# An antibody against a NusG family protein

A glutamine on a helix sits at the centre of this site, offering a polar tip for hydrogen bonds and a carbon stem for packing. It belongs to the target, a transcription termination/antitermination NusG family protein from Bacteroidales. The binder is an antibody Fv, numbered sequentially along each chain. Every structure and effect on binding described here comes from computation rather than experiment.

Target sequence: MSDNHIHPSTRPATKNVDRAGGVPTPRWHVAIVNHNAEHTIARTIAAQGIPTYVASQPQLRIWRDGRRRHIDHVVIPSTIFIHCTEPQRRTLLQTTPGLHRFLIDRATATPPRPATIPGQQIQRLRFML

Starting antibody: VH: EVQLVESGGGLVQPGGSLRLSCAASGFEFDEAFMHWVRQAPGKGLEWVASIFPSLNLKYYADSVKGRFTISADTSKNTAYLQMNSLRAEDTAVYYCARPPVDSSGSPFAYWGQGTLVTVSS VL: DIQMTQSPSSLSASVGDRVTITCRASQSIDESLAWYQQKPGKAPKLLIYSYDNLQSGVPSRFSGSRSGTDFTLTISSLQPEDFATYYCQQRDSNNRYTFGQGTKVEIK

Backbone model:
């Protein structure tokens, strides 16, 4: 009994997004999300294996009833950074409630395309905060 | 170019069943939401159900939950709406729709022509 | 459950008029609002997404704005092709959608 796998290295119907032979390179994108939901949305995306960054600083918060907790205070409101490929970006845009849009580079791109941030700029933000 | 074509509408008695189809082309079918939206004669728009095929994500309006089932056949680039236990208030034109590719994921940028479902005693 | 209350339900206007349509959400929806145009016997057409972003191919006389949970569609100078019914729409945190009841814009 032979195990005849269909091994179609030439099969075009395979569900691979990059038929030109390369995996797309992830880039840091800037996403606009619901106010005060930055950490929650970032965690949801990170749980899918897609790295995220929220620009935040540790802060002791005291509520009206006297409770005290340490929180990560968001310093760039409504904004998260997502390290994703273009196919991942389009999927996240559709499937993530509270993710409204990605910033678009209209100034240097024709046609306009999603703005991207060099990874070293993200590392500088992490260092400063 | 994105194209969406609905089919399967018709006249059915209350308690009956119909299956609607939305044939799609011009995009990566399993990497986009497909939505069903209905409009009763002379009335407004009502979202019915959504599917994201590659993730098997399905969402339903409360008015149809338990009676309608959304599905997709990736090999045919077709979404389906199985409608069971039909009621007079399900009488509507049923549209399929999908979001834009690049700018936002939530609005419905592409629409089919619609297919009429009439549920009448 | 998020309710979308659209007003007015209808209005009459002349070519060249400035037209304003309002949609109120029952709770915060942040930027999550879209506007559609529908002509009789046709499918809806997306005009605006994320409350103020114009869809490609839509004339610049259409604009959107927001004040809290009140959203406004404005047509700066009404054209003959703008007589239609307009709907707002939101997506909630569970990926479910709600449309407003519609506003019919008619020729005076």
């Amino acid at each position: 009994m032979s195990d005849n796998h269909i091994h179609p290295s030439t099969r075009p119907a395979t569900k691979n997004v990059d038929r030109a032979g390369g995996v797309p390179t992830p880039r840091w994108h800037v996403a606009i999300v619901n106010h005060n939901a930055e950490h929650t949305i970032a965690r949801t995306i990170a749980a899918q294996g897609i790295p995220t960054y929220v620009a935040s600083q540790p802060q002791l918060r005291i509520w009206r009833d006297g409770r005290r907790r340490h929180i990560d205070h968001v310093v760039i409101p409504s904004t998260i950074f997502i390290h994703c490929t273009e196919p991942q970006r389009r999927t996240l845009l559709q499937t993530t409630p509270g993710l409204h849009r990605f910033l678009i580079d209209r100034a240097t791109a024709t046609p306009p395309r999603p703005a991207t941030i060099p990874g070293q700029q993200i590392q500088r933000l992490r260092f400063m905060l | 170019e994105v194209q969406l074509v609905e089919s399967g509408g018709g006249l059915v008695q209350p308690g009956g069943s119909l299956r609607l189809s939305c044939a799609a082309s011009g995009f990566e079918f399993d990497e986009a939401f497909m939505h069903w939206v209905r409009q009763a004669p002379g009335k407004g728009l009502e979202w019915v159900a959504s599917i994201f095929p590659s993730l098997n994500l399905k969402y339903y309006a409360d008015s149809v939950k338990g009676r309608f089932t959304i599905s997709a056949d990736t090999s045919k680039n077709t979404a389906y709406l199985q409608m069971n236990s039909l009621r007079a208030e399900d009488t509507a034109v049923y549209y399929c729709a999908r979001p834009p590719v690049d700018s936002s994921g939530s609005p419905f940028a592409y629409w089919g022509q619609g297919t009429l479902v009439t549920v009448s005693s | 459950d998020i309710q979308m209350t659209q007003s007015p339900s209808s209005l009459s206007a002349s070519v060249g008029d400035r037209v304003t349509i309002t949609c109120r959400a029952s709770q915060s929806i942040d930027e999550s609002l879209a506007w559609y145009q529908q002509k009789p016997g046709k499918a809806p057409k997306l005009l605006i997404y994320s409350y103020d972003n114009l869809q490609s191919g839509v004339p610049s006389r259409f604009s959107g704005s927001r004040s809290g949970t009140d959203f406004t569609l404005t047509i700066s100078s009404l054209q003959p092709e703008d007589f239609a019914t307009y709907y707002c729409q939101q997506r909630d945190s569970n990926n479910r959608y709600t449309f407003g009841q519609g506003t019919k814009v008619e020729i005076k």

At the start, heavy Phe33, Phe52 and Pro99 lie against that glutamine, target Gln94, while heavy Leu57 covers target Thr95. Light Arg91 and Asn95 hydrogen-bond to the target backbone along this stretch, and light Glu31 forms a salt bridge with target Arg101. Each trial modifies the best design so far, called the parent sequence.

## Heavy CDR1 and CDR2 along the helix

Q: What happens on changing heavy Ala32 to His?

A: The modelled interface improves, and His32 joins the parent sequence. Both side chains only graze target Gln94. Elsewhere, heavy Pro99 stops packing against that glutamine, and light Asp30 and Arg91 lose hydrogen bonds to target His35 and Thr96, respectively. The contacts do not explain the gain.

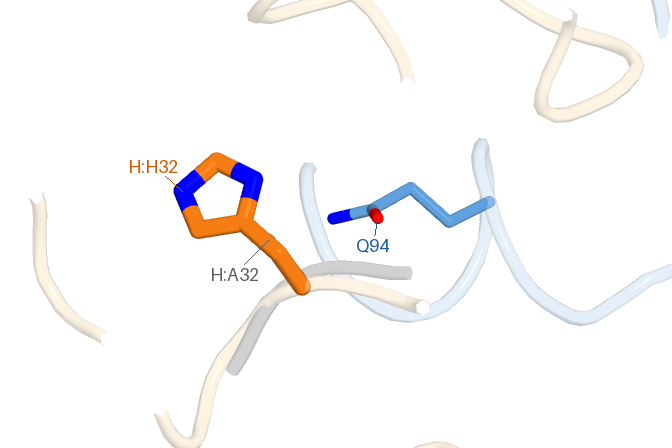
Heavy Ala32 to His beside target Gln94, with the old side chain gray, the new one orange and the target blue. In every panel, a dashed line is a polar contact in that particular model; a bond that most other predictions lack is treated as absent in the text.

Q: How does a change of heavy Leu57 to Gln fare?

A: It is predicted to be tolerated, ranking about level, and the parent sequence stays. Leucine rests against target Thr95, whereas glutamine hardly reaches it in a shifted pose. This particular hydrophobic contact seems dispensable.

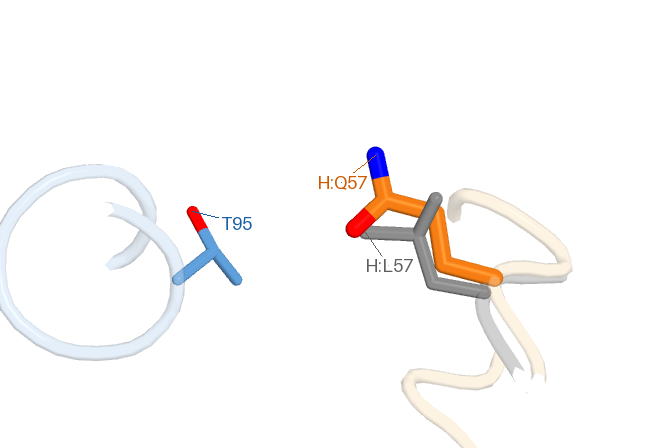
Heavy Leu57 to Gln, with target Thr95.

Q: What follows from changing heavy Phe33 to Met?

A: Predicted affinity decreases sharply. Methionine keeps the hydrogen bond from its backbone to target Gln94 but loses the ring's packing against target Gln94 and Thr95. Heavy Glu31 also loses its hydrogen bonds to target Thr91 and Gln94. A flat, rigid ring probably supports this region in a way that a flexible chain cannot.

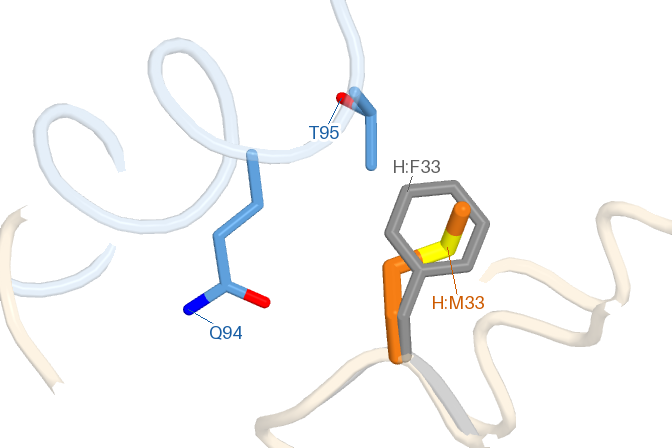
Heavy Phe33 to Met near target Gln94 and Thr95, with the old binder laid onto the new pose.

## The light chain loops and heavy positions around the site

Q: What does changing light Asp30 to Tyr do?

A: The ranking is essentially unchanged, so aspartate stays. In the parent sequence it lies against target His100, while tyrosine lies against target Asn34. One contact appears to substitute for the other.

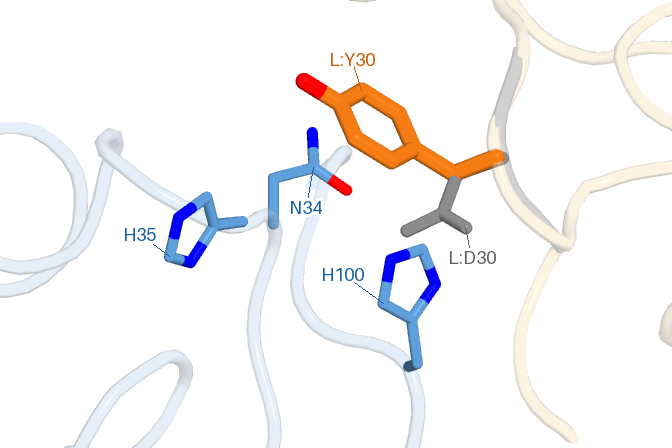
Light Asp30 to Tyr near target Asn34, His35 and His100, with the old binder laid onto the new pose.

Q: What about light Asp92 to Glu, in CDR3?

A: This trial ranks far lower. Aspartate only brushes target Pro97, and the glutamate variant cannot be placed reliably on the target. Since the charge is the same, the extra length may disturb the loop, though no contact shows how.

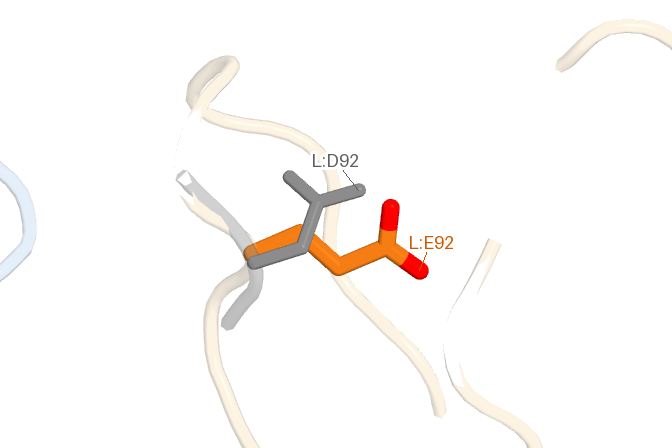
Light Asp92 to Glu, with the variant laid onto the earlier design's pose.

Q: What if we combine heavy Leu57 to Ile, heavy Val101 to Ile and light Arg91 to Gly?

A: The combination is predicted to be severely damaging, and it yields no dependable pose. In the parent sequence, the leucine covers target Thr95, the valine skims target Arg90, and the arginine hydrogen-bonds to the backbone of target Gln94. Glycine has no side chain to make that bond and can loosen a loop. That makes it a plausible cause, but this trial cannot separate the changes.

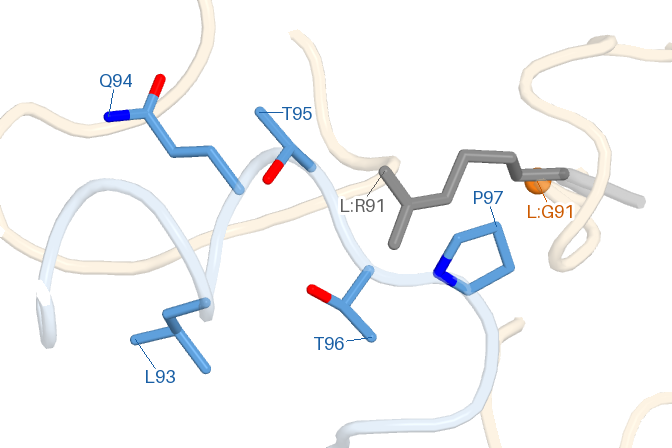
Light Arg91 to Gly beside target Leu93 through Pro97, with the variant laid onto the earlier design's pose.

Q: How do heavy Ser54 to Gly, light Glu31 to Tyr and light Asn53 to Glu fare together?

A: Predicted affinity increases, and all three enter the parent sequence. Light Tyr31 lies against target His100, as glutamate does, but gives up the salt bridge to target Arg101. The other changed positions make no lasting target contact before or after. Meanwhile, heavy Glu31 trades a hydrogen bond to target Thr91 for a salt bridge with target Arg90. An aromatic ring may suit the histidine, but the credit belongs to the group.

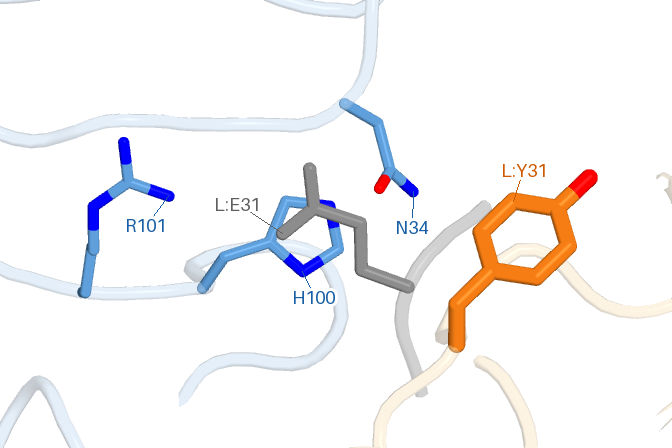
Light Glu31 to Tyr, with target Asn34, His100 and Arg101.

## Light CDR3 and heavy CDR1

Q: What comes of heavy Met34 to Ile, light Asp92 to Asn and light Ser93 to Arg?

A: The modelled interface deteriorates. Heavy position 34 has no steady target contact either way. Light position 92 loses its faint touch on target Pro97, while light position 93 keeps its own. As the pose shifts, heavy Pro99 meets target Gln94 and heavy Val101 engages target Arg89 and Arg90, but heavy Ser104 stops packing against target His100. Heavy Asp102 escapes the like charge of target Glu86 at the cost of its salt bridge to target Arg89. The new contacts apparently fail to repay the losses.

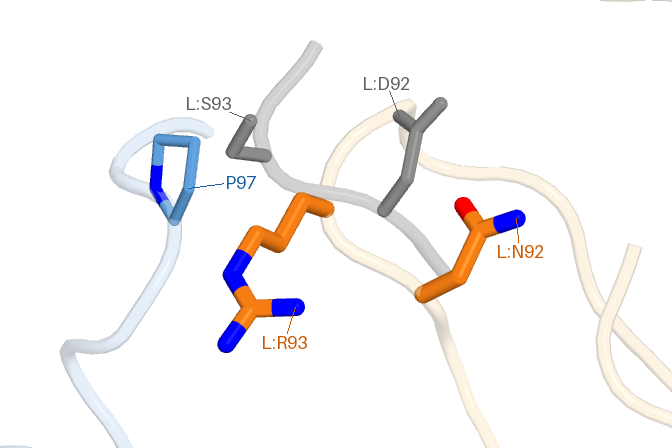
Light Ser93 to Arg and Asp92 to Asn, with target Pro97.

Q: And if heavy Glu31 to Asp accompanies heavy Met34 to Ile and light Ser93 to Arg?

A: The design ranks lower. Heavy Asp31 preserves the salt bridge to target Arg90 and the backbone bond to target Gln94, adding packing against that arginine. Heavy Ile34 and light Arg93 make no steady target contact. In the shifted pose, heavy His32 and Val101 also meet target Arg90, but heavy Phe33 loses target Thr95 and heavy Asp102 again loses its salt bridge. No single change can be blamed.

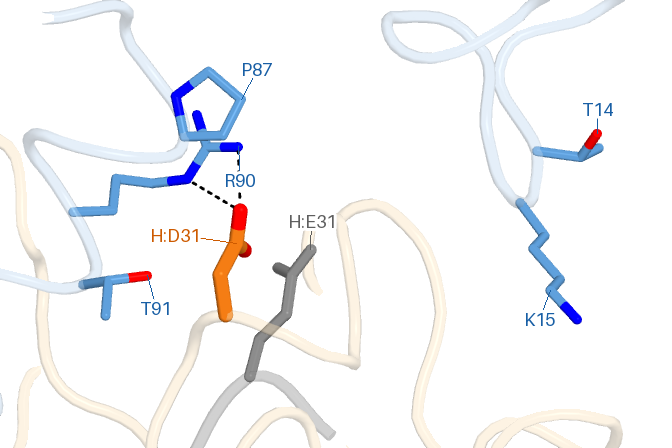
Heavy Glu31 to Asp, with target Thr14, Lys15, Pro87, Arg90 and Thr91.

Q: What does light Ser93 to Arg do alone?

A: Predicted affinity decreases steeply. Serine just reaches target Pro97, and the arginine variant has no trustworthy pose. A long, charged side chain may fit this loop poorly. Both combinations containing it suffer less, however, so its cost seems to depend on context.

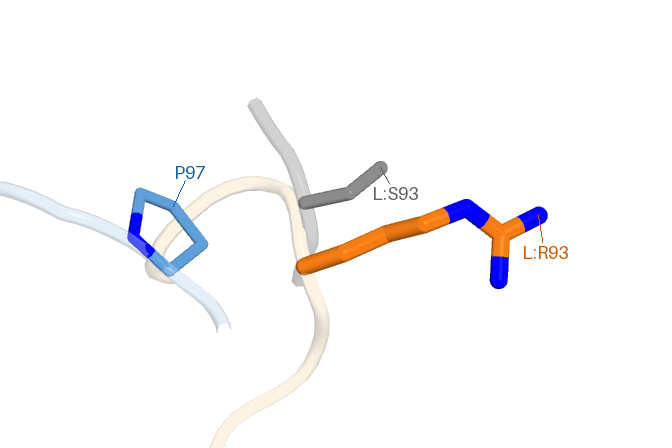
Light Ser93 to Arg, with target Pro97.

## Both CDR3 loops and heavy CDR2

Q: What results from heavy Ser103 to Asp, heavy Ser104 to Ala and light Ser93 to Tyr?

A: The modelled interface deteriorates greatly. Heavy Asp103 grazes target Leu93, as serine does, and also target Gln94. Heavy Ser104 lies against target His100 and hydrogen-bonds to its backbone, whereas alanine, lacking the hydroxyl, rests on target Leu93. Light Tyr93 gains a hydrogen bond to target Asn34 and fuller packing against target Pro97. The lost hydroxyl, added charge or added bulk could each outweigh those gains.

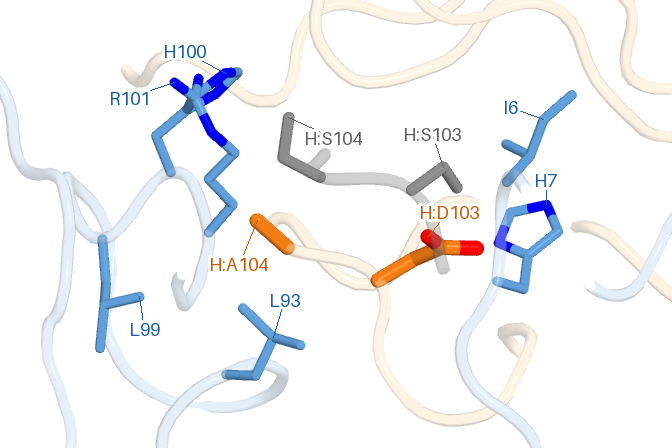
Heavy Ser104 to Ala and Ser103 to Asp, with target residues including Leu93, Leu99, His100 and Arg101.

Q: Where do heavy Gly54 to Asn, Leu55 to Asp and Ser103 to Ile take the design?

A: It ranks far lower. Heavy position 54 still lacks a steady contact, and heavy positions 55 and 103 still only skim target Thr91 and Leu93, respectively. The pose moves and light Asp30 gains packing against target Asn34, none of which accounts for the drop.

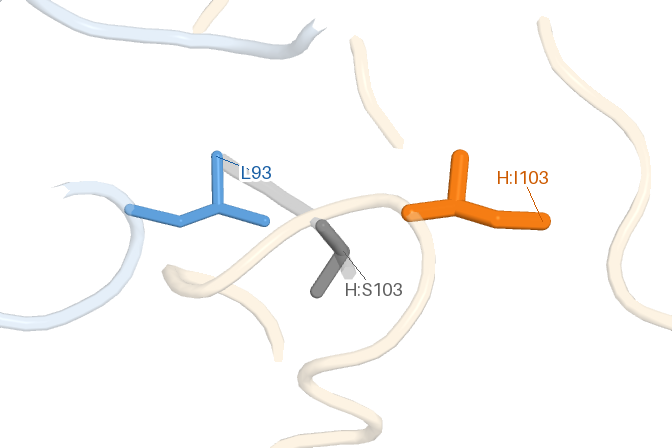
Heavy Ser103 to Ile near target Leu93, with the old binder laid onto the new pose.

Q: How does light Asp92 to Asn behave by itself?

A: It is predicted to be damaging. Only a glancing contact with target Pro97 disappears. Asparagine keeps the size without the charge, and glutamate keeps the charge without the size, so the loop probably depends on both properties.

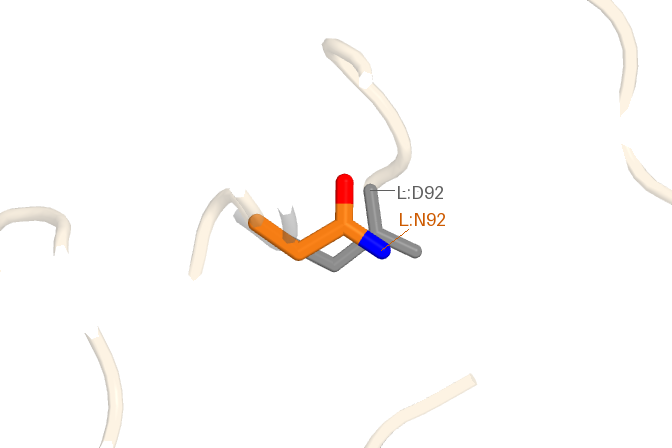
Light Asp92 to Asn, with the old binder laid onto the new pose.

## The base of heavy CDR3

Q: What is the effect of heavy Pro107 to Arg?

A: The change is predicted to be advantageous and enters the parent sequence. Neither residue holds a target contact, but the pose shifts. Heavy Phe27 meets target Ser9, the backbone of heavy Pro100 hydrogen-bonds to target Gln94, and heavy Asp102 settles against target Arg90. In exchange, heavy Glu31 loses its backbone bond to target Gln94, and heavy Ser104 releases target His100. Removing proline's constraint may let the loop reseat itself.

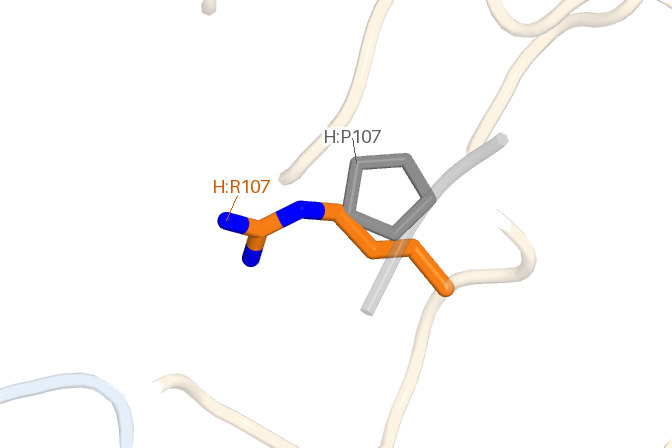
A close-up of heavy Pro107 to Arg.

Q: What is the effect of heavy Arg98 to Leu?

A: The modelled interface deteriorates badly. Neither side chain steadily touches the target, yet the pose moves. Heavy Phe27 leaves target Ser9, and the backbones of heavy Pro100 and Ser103 lose their bonds to target Gln94. Arginine here often braces CDR3 in antibodies, and it may do so in this one.

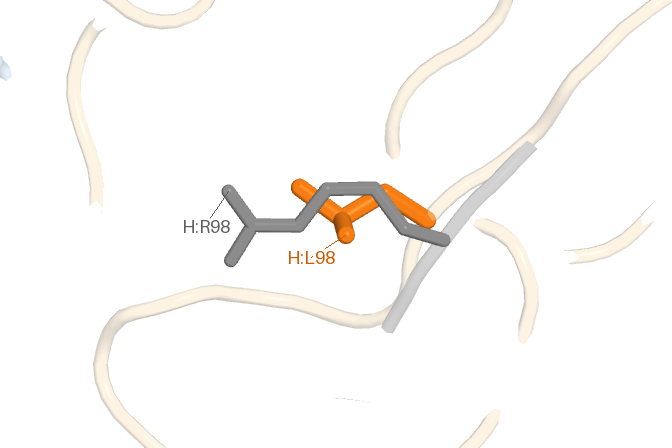
Heavy Arg98 to Leu, with the old binder laid onto the new pose.

## The whole interface

The best design carries heavy Ala32 to His, Ser54 to Gly and Pro107 to Arg, with light Glu31 to Tyr and Asn53 to Glu. It ranks far higher than the start, and its interface is predicted with confidence.

Final antibody: VH: EVQLVESGGGLVQPGGSLRLSCAASGFEFDEHFMHWVRQAPGKGLEWVASIFPGLNLKYYADSVKGRFTISADTSKNTAYLQMNSLRAEDTAVYYCARPPVDSSGSRFAYWGQGTLVTVSS VL: DIQMTQSPSSLSASVGDRVTITCRASQSIDYSLAWYQQKPGKAPKLLIYSYDELQSGVPSRFSGSRSGTDFTLTISSLQPEDFATYYCQQRDSNNRYTFGQGTKVEIK

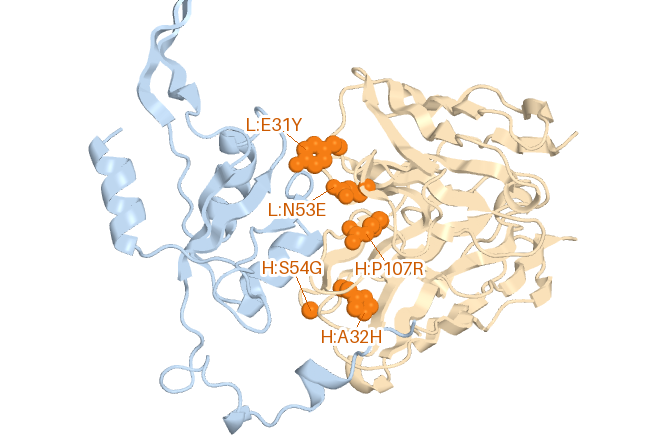
The final complex, with the target pale blue, the binder pale orange and side chains that differ from the start as orange spheres.

The predictions favor a binder that surrounds target Gln94. Backbone hydrogen bonds come from heavy Phe33, Pro100, Ser103 and Gly105, while the rings of heavy Phe33 and Phe52 cover target Gln94 and Thr95. Light Arg91 and Asn95 supply polar side chains for the target backbone and rest against target Pro97. On the flanks, acidic heavy Glu31 and Asp102 pair with target Arg90 and Arg89, and light Tyr31 lies against target His100. Of these side chains, only heavy Phe33 is tested alone.

The predictions also favor residues with little direct contact: histidine at heavy 32, arginine at heavy 98 and 107, aspartate at light 92 and serine at light 93. Heavy 57 and light 30 allow some freedom. The changes to avoid, as modelled, are trading the heavy Phe33 ring for methionine, replacing heavy Arg98 with leucine, lengthening or neutralizing light Asp92, and putting arginine at light 93.